Biochemist: The target is the endoribonuclease YoeB from Selenomonas: MKVDNIVFTPESKSDLEYWRSIQAWKTMDRIKALIQDTVQNGYGGIGKPEPLKEKRFQGSWSKRINKEHRLIFRIRNNTLEIVSCRTHYGR

The starting binder is a nanobody: QVQLVESGGGLVQAGDSLRLSCAASGRTSSLNAMGWFRQAPGKERERVASIFGFGLITDYADSVKGRFTISRDNAKRTLYLQMNTLKPEDTAVYYCAAKESKEYDYWGQGTQVTVSS

Modelled complex:
């Protein structure tokens, strides 16, 4: 699998702005590392990748950012779509 | 629509530095990525550097890693390529490009960079 494009959904853009607004630089660095690893390794690699089973996440996987937050993504047509990078049900 | 205009190209000597700029106008809030491409005479256009996620992710062709730096100023809607330690093989027309989704659909006119030995 070769990823040649990265797309951020409106939710994931908002998540990045949140992390930036609170200056969570370690979290931002981890998100960057997970995305770079996913470009290379797809659904494998670091972050304990797991498929999401819920219908609303059809075709999506998660990788662990930290104990509270996960990167949710999917790969379609050589495009890595970043769906979310902040878990919204509390911390 | 998005419009892209490059500037900063020129003739320099090997070892010199040069900074390219790309002014973006129009509906730039919809862009997911921007990048620099180059095409030398007789060669296919190749990707030089890409920037995603409001600057979170950058990526470089192996031939320029460590020498070139892509960056953007979101307030000025300007993309930059800082090119250090230039070599004759960097001689090319450099293009700024942008995409809203998968394909780079917006392209500048190109700016010539010529590096003499």
């Amino acid at each position: 699998m070769k990823v040649d494009n990265i797309v951020f959904t409106p939710e994931s853009k908002s998540d990045l702005e949140y992390w930036r607004s609170i200056q969570a630089w370690k979290t931002m660095d981890r998100i960057k590392a997970l995305i770079q690893d996913t470009v290379q390794n797809g659904y494998g690699g670091i972050g304990k990748p797991e498929p999401l089973k819920e219908k609303r996440f059809q075709g999506s996987w998660s990788k662990r950012i930290n104990k509270e937050h996960r990167l949710i993504f999917r790969i379609r047509n050589n495009t890595l779509e970043i769906v979310s990078c902040r878990t919204h049900y509390g911390r | 629509q998005v419009q892209l205009v490059e500037s900063g190209g020129g003739l320099v000597q090997a070892g010199d530095s040069l900074r390219l700029s790309c002014a973006a106008s129009g509906r730039t809030s919809s862009l997911n990525a921007m990048g620099w491409f180059r095409q030398a005479p007789g060669k296919e256009r190749e990707r030089v550097a890409s920037i995603f996620g409001f600057g979170l992710i950058t990526d470089y062709a192996d031939s320029v890693k460590g020498r070139f730096t892509i960056s953007r100023d979101n307030a000025k809607r300007t993309l930059y390529l800082q090119m250090n330690t230039l070599k004759p093989e960097d001689t090319a027309v450099y293009y700024c490009a942008a995409k809203e989704s998968k394909e780079y659909d917006y392209w500048g006119q190109g700016t010539q960079v010529t590096v003499s030995s």

Where does it sit?

Structural biologist: On a surface where target strand residues N5 to F8 lie beside helical residues including K13, L16, R20, M28, I31, K32 and I35. All structures and binding outcomes here are computed predictions, with no experimental measurement behind them. Numbering runs sequentially along each chain, without an antibody scheme.

The binder's CDR2 loop rests on I6 and the helices, while N32 in CDR1 and K99 in CDR3 hydrogen-bond to the strand. The starting design is our first reference, and each variant is built on and compared with the reference, the best design so far.

Biochemist: What does G53L do in the binder's CDR2?

Structural biologist: Predicted binding is reduced. The glycine only grazes target F8, L16 and R20, and with leucine the binder cannot be placed confidently. These surroundings may not accommodate the added bulk.

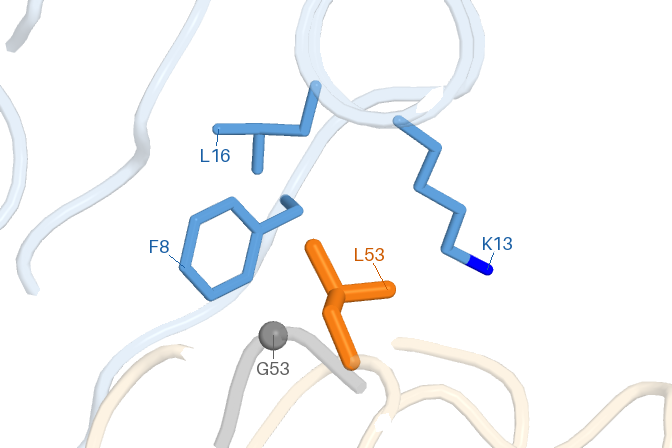
G53L near target F8, K13 and L16, with the old side chain gray, the new one orange and target residues blue. The close-ups each come from a single predicted structure, whose polar contacts are dashed; a bond that most other predictions lack is treated as absent in the text.

Biochemist: And L56N, further along that loop?

Structural biologist: It reduces predicted binding. Leucine lies against target L16 and K32, whereas asparagine yields no reliable pose. A polar amide is probably a poor partner for L16 and the hydrocarbon stem of K32.

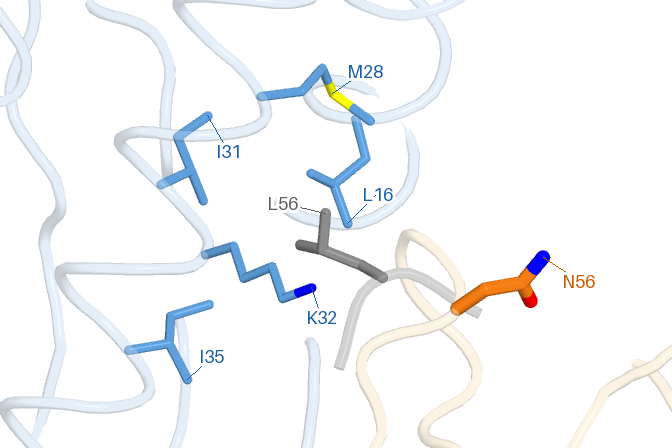
L56N, overlaid on the earlier pose, with target L16, M28, I31, K32 and I35.

Biochemist: What about G53E with K99L?

Structural biologist: Together they reduce predicted binding, and the pose becomes uncertain. Glutamate brings charge to a position near target F8 and L16, while leucine cannot make K99's hydrogen bond to target N5. Either could be responsible.

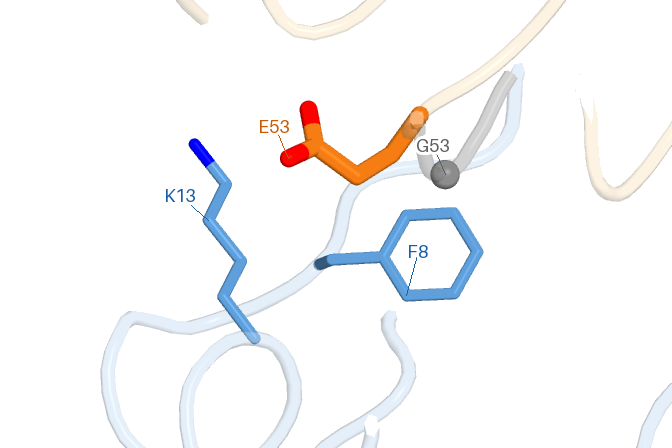
G53E beside target F8 and K13.

Biochemist: How does K102G fare, in CDR3?

Structural biologist: Predicted binding is reduced. The lysine hydrogen-bonds to the backbone of target N77, and the glycine variant has no dependable placement. Removing the side chain may both cost that anchor and loosen the loop.

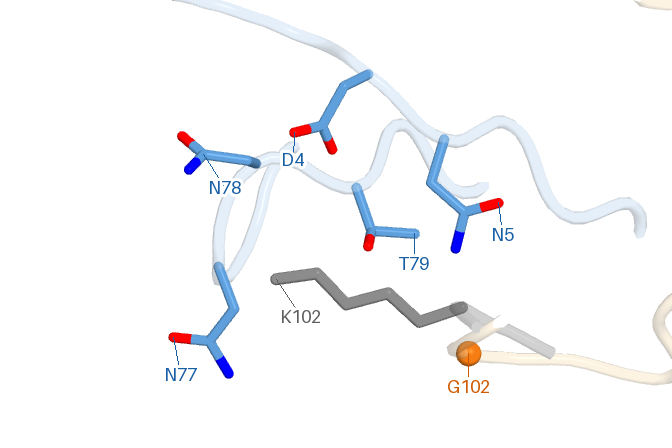
K102G with target D4, N5, N77, N78 and T79.

Biochemist: And L56S?

Structural biologist: Here predicted binding is greatly reduced, with no trustworthy pose. Serine is short and polar, ill suited to covering target L16 and K32 as leucine does. Like asparagine, it suggests that this position needs nonpolar bulk.

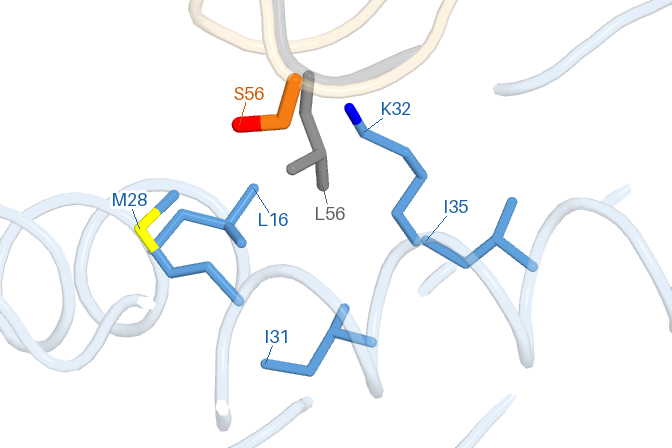
L56S among target L16, M28, I31, K32 and I35.

Biochemist: Suppose F52Y, L56F and K99T come together.

Structural biologist: Predicted binding is improved, and this variant becomes the reference. F56 keeps leucine's contacts with target L16 and K32 and also reaches F8, M28, I31 and I35. Y52 retains target I6 and adds N5, while T99 gives up the bond to N5. Binder N32 shifts its hydrogen bond from the backbone of F8 to that of I6, and K102 gains a salt bridge with target D4.

Fuller coverage of the hydrophobic patch is a plausible cause, though no single replacement can take the credit.

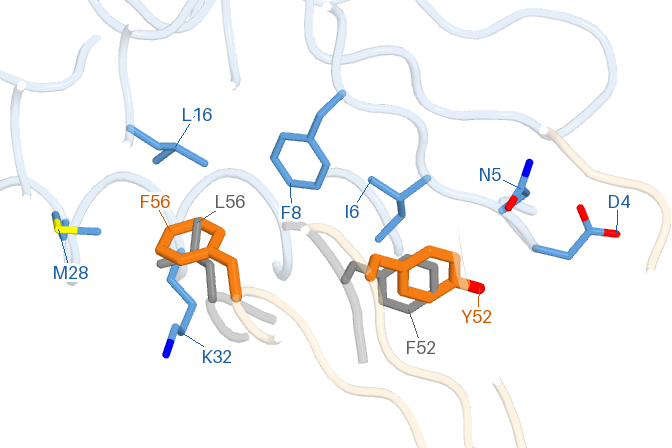
L56F and F52Y with target N5, I6, F8, L16, M28 and K32.

Biochemist: On that reference, what about G53L with T99K?

Structural biologist: The pair improves predicted binding and is carried forward. Where glycine skims target F8, L53 nestles against F8 and K13. The restored K99 hydrogen-bonds to target N5 and the I6 backbone. Y52 also bonds to that backbone and trades its N5 contact for F8, and the K102 backbone bonds to N5. Meanwhile N32 lets go of I6, and F56 of F8.

This variant differs from the earlier G53L variant only by Y52 and F56, so leucine's effect seems to depend on its neighbors, although the returning lysine may account for the gain.

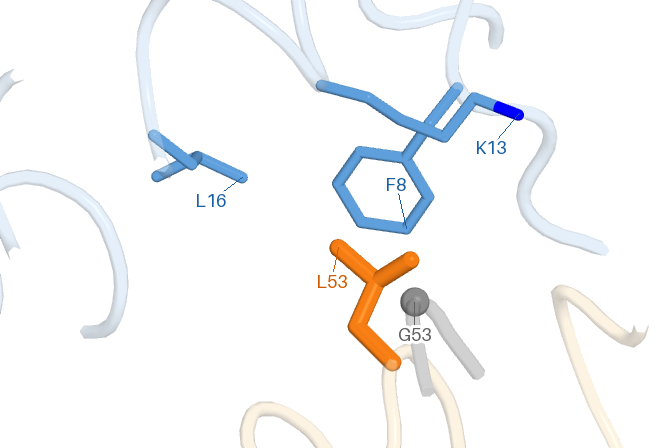
G53L with target F8, K13 and L16.

Biochemist: What happens with L53F?

Structural biologist: Predicted binding is sharply reduced. Phenylalanine keeps leucine's contacts with target F8 and K13 and even adds L16, so the contacts don't explain the loss. The rigid ring may fit the space less comfortably.

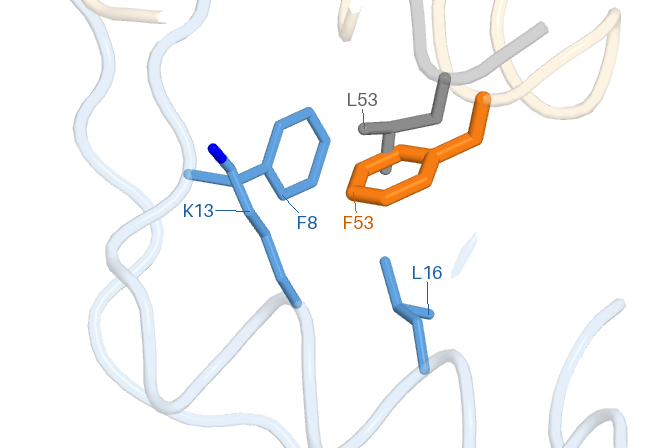
L53F against target F8, K13 and L16.

Biochemist: And Y52F, F56Y and K99R as a set?

Structural biologist: They greatly reduce predicted binding and leave no convincing pose. The set removes the hydroxyl that can bond to the target's I6 backbone, adds one at the hydrophobic patch, and puts a broader charged group where lysine meets N5 and I6. This variant cannot separate those effects.

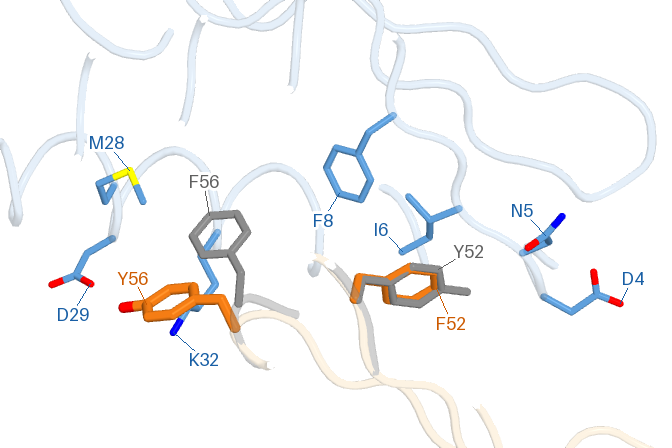
F56Y and Y52F, overlaid on the earlier pose, with target I6, F8, M28 and K32.

Biochemist: Then what does Y52F do alone?

Structural biologist: That is enough to reduce predicted binding greatly. The ring still lies on target I6 and F8, but the hydrogen bond to the I6 backbone is gone. The hydroxyl therefore appears important in this reference, perhaps by satisfying an exposed strand edge.

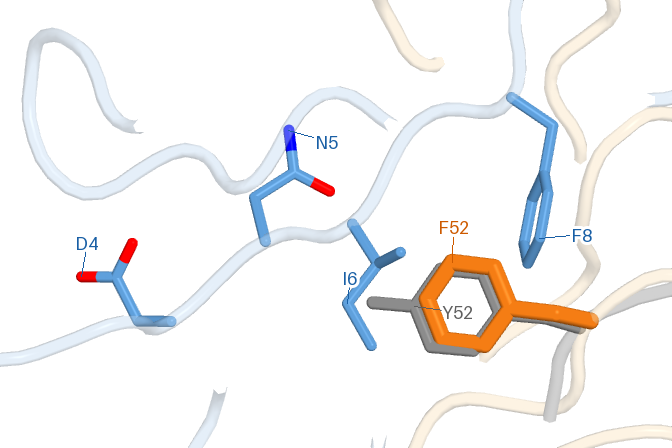
Y52F beside target D4, N5, I6 and F8.

Biochemist: And Y52L?

Structural biologist: Predicted binding is again much reduced, this time without a settled pose. Leucine lacks both the hydroxyl and the flat ring that tyrosine lays against target I6 and F8. Hydrophobicity alone seems insufficient.

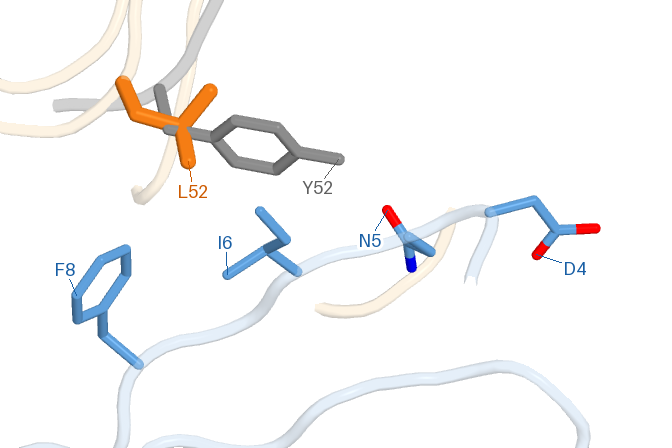
Y52L beside target D4, N5, I6 and F8.

Biochemist: In CDR3, how do K102R and Y104D fare together?

Structural biologist: The result is greatly reduced predicted binding. R102 keeps the contact with target V7 and forms a salt bridge with E81, but loses its backbone bond to N5. Y104 only brushes N5, and D104 makes no lasting contact. K99 also loses its bond to the I6 backbone, so the salt bridge apparently cannot offset a weaker hold on the strand.

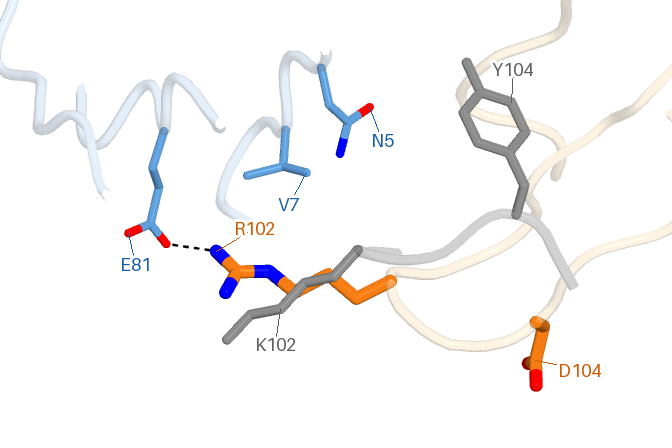
K102R and Y104D with target N5, V7 and E81.

Biochemist: What about Y52D with F56L?

Structural biologist: Predicted binding is reduced, and the binder adopts a different pose. D52 keeps none of tyrosine's contacts with target I6 and F8. L56 touches only L16, giving up M28, I31 and K32. Losing both rings probably removes much of what holds CDR2 in place.

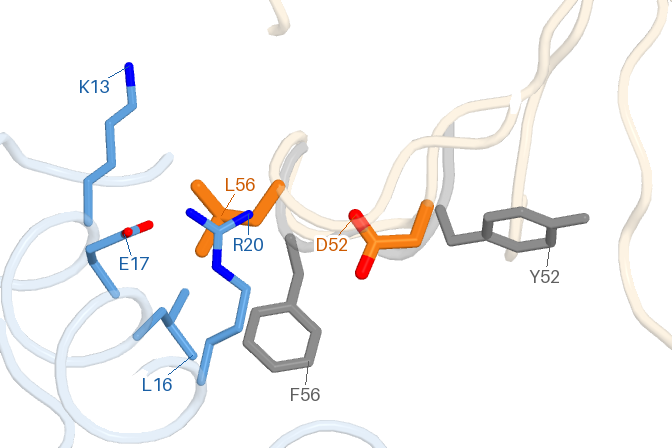
F56L and Y52D, with the earlier binder overlaid on the new pose, near target K13, L16, E17 and R20.

Biochemist: And N32Y with Y52L?

Structural biologist: This pair greatly reduces predicted binding, and no clear pose emerges. In the reference, binder N32 hydrogen-bonds to target K13, which a bulky tyrosine might disturb. But Y52L alone already causes a large loss, so we learn little about N32Y.

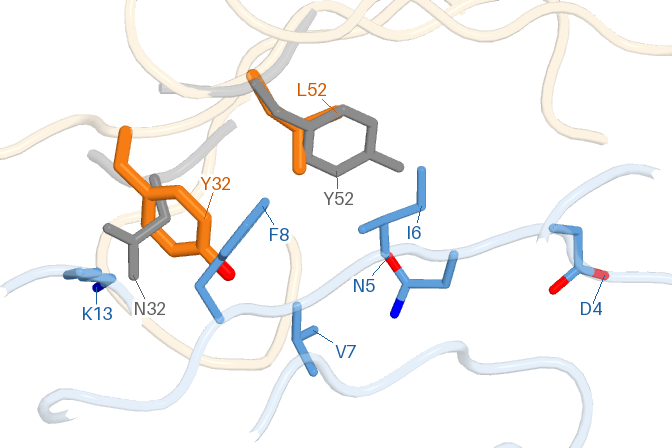
Y52L and N32Y with target I6, V7, F8 and K13.

Biochemist: What does Y104S do by itself?

Structural biologist: Predicted binding is strongly reduced. Tyrosine hardly meets target N5, and serine has no stable contact. Yet K99 loses its hydrogen bonds to N5 and I6, and the K102 backbone loses its bond to N5. I infer that Y104 supports the shape of CDR3, which would also fit the Y104D variant.

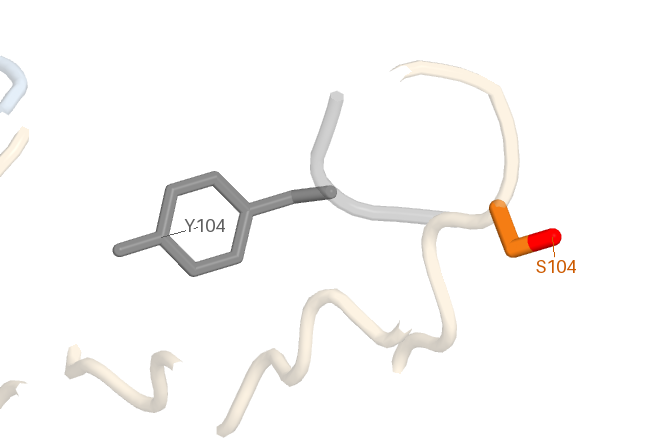
Y104S, with the earlier binder overlaid on the new pose and no target residue near enough to draw.

Biochemist: How about N32K, K99T and K102F?

Structural biologist: With these, predicted binding is greatly reduced and the placement is unreliable. Lysine at 32 puts a positive charge near target K13, threonine is probably too short for K99's bonds to the strand, and phenylalanine replaces the flexible lysine lying on target V7. Their individual contributions are unknown.

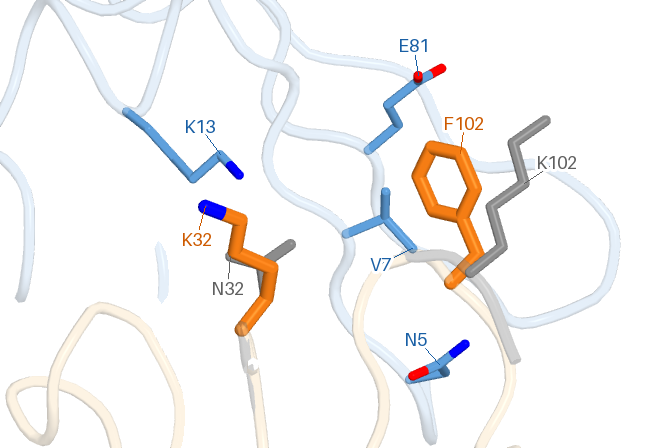
K102F and N32K, overlaid on the earlier pose, with target N5, V7, K13 and E81.

Biochemist: And F56Y alone?

Structural biologist: It greatly reduces predicted binding, leaving the pose unresolved. Phenylalanine sits among target L16, M28, I31 and K32. An added hydroxyl may crowd that patch or be buried without a partner, consistent with the results for asparagine and serine.

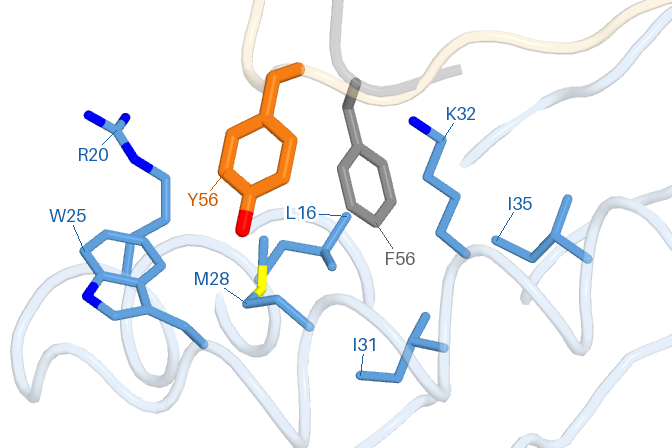
F56Y among target L16, W25, M28, I31 and K32.

Biochemist: What about D59Y, in CDR2?

Structural biologist: Predicted binding is improved, making this the new reference. Aspartate only grazes target V3 and V39, and tyrosine makes no persistent contact, so direct contacts don't explain it. Elsewhere, binder F54 gains target R20 and F56 regains F8, suggesting that the loop settles differently.

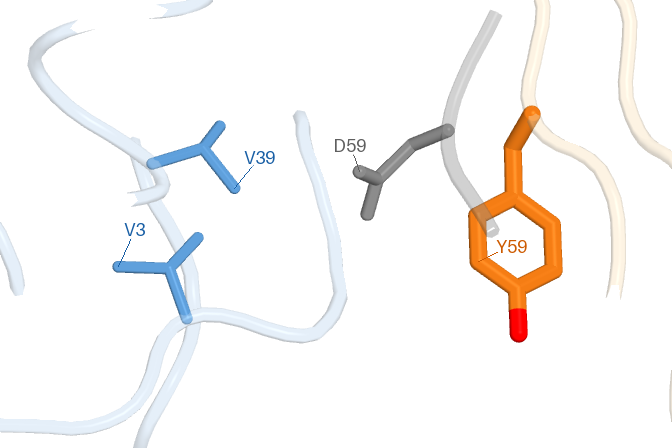
D59Y near target V3 and V39.

Biochemist: Which design comes out best overall?

Structural biologist: That one, carrying F52Y, G53L, L56F and D59Y. Its interface is confidently modelled, and predicted binding is greatly improved over the start. Its sequence is: QVQLVESGGGLVQAGDSLRLSCAASGRTSSLNAMGWFRQAPGKERERVASIYLFGFITYYADSVKGRFTISRDNAKRTLYLQMNTLKPEDTAVYYCAAKESKEYDYWGQGTQVTVSS

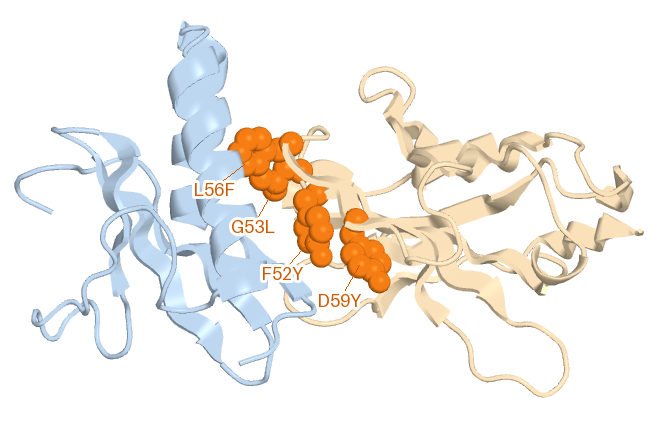
The final complex, with the target pale blue, the binder pale orange and side chains that differ from the start as orange spheres.

Biochemist: So what does this target want from a binder?

Structural biologist: The predictions favor well-fitted hydrophobic side chains in CDR2 and hydrogen bonds along the target's strand. F56 covers target F8, L16, M28, I31 and K32, flanked by F54 on the helices and I57 on I35. Leucine suits position 53 once Y52 and F56 are present. Position 52 favors tyrosine against I6 and F8, although its hydrogen bond is not seen in the final model.

Binder N32, K99, K102 and framework R47 supply hydrogen bonds along target D4 to F8. Tyrosines at 59 and 104 appear to help indirectly. The predictions argue against polar groups at 56, phenylalanine at 53, glycine at 102, and giving up the tyrosine at 52 or 104.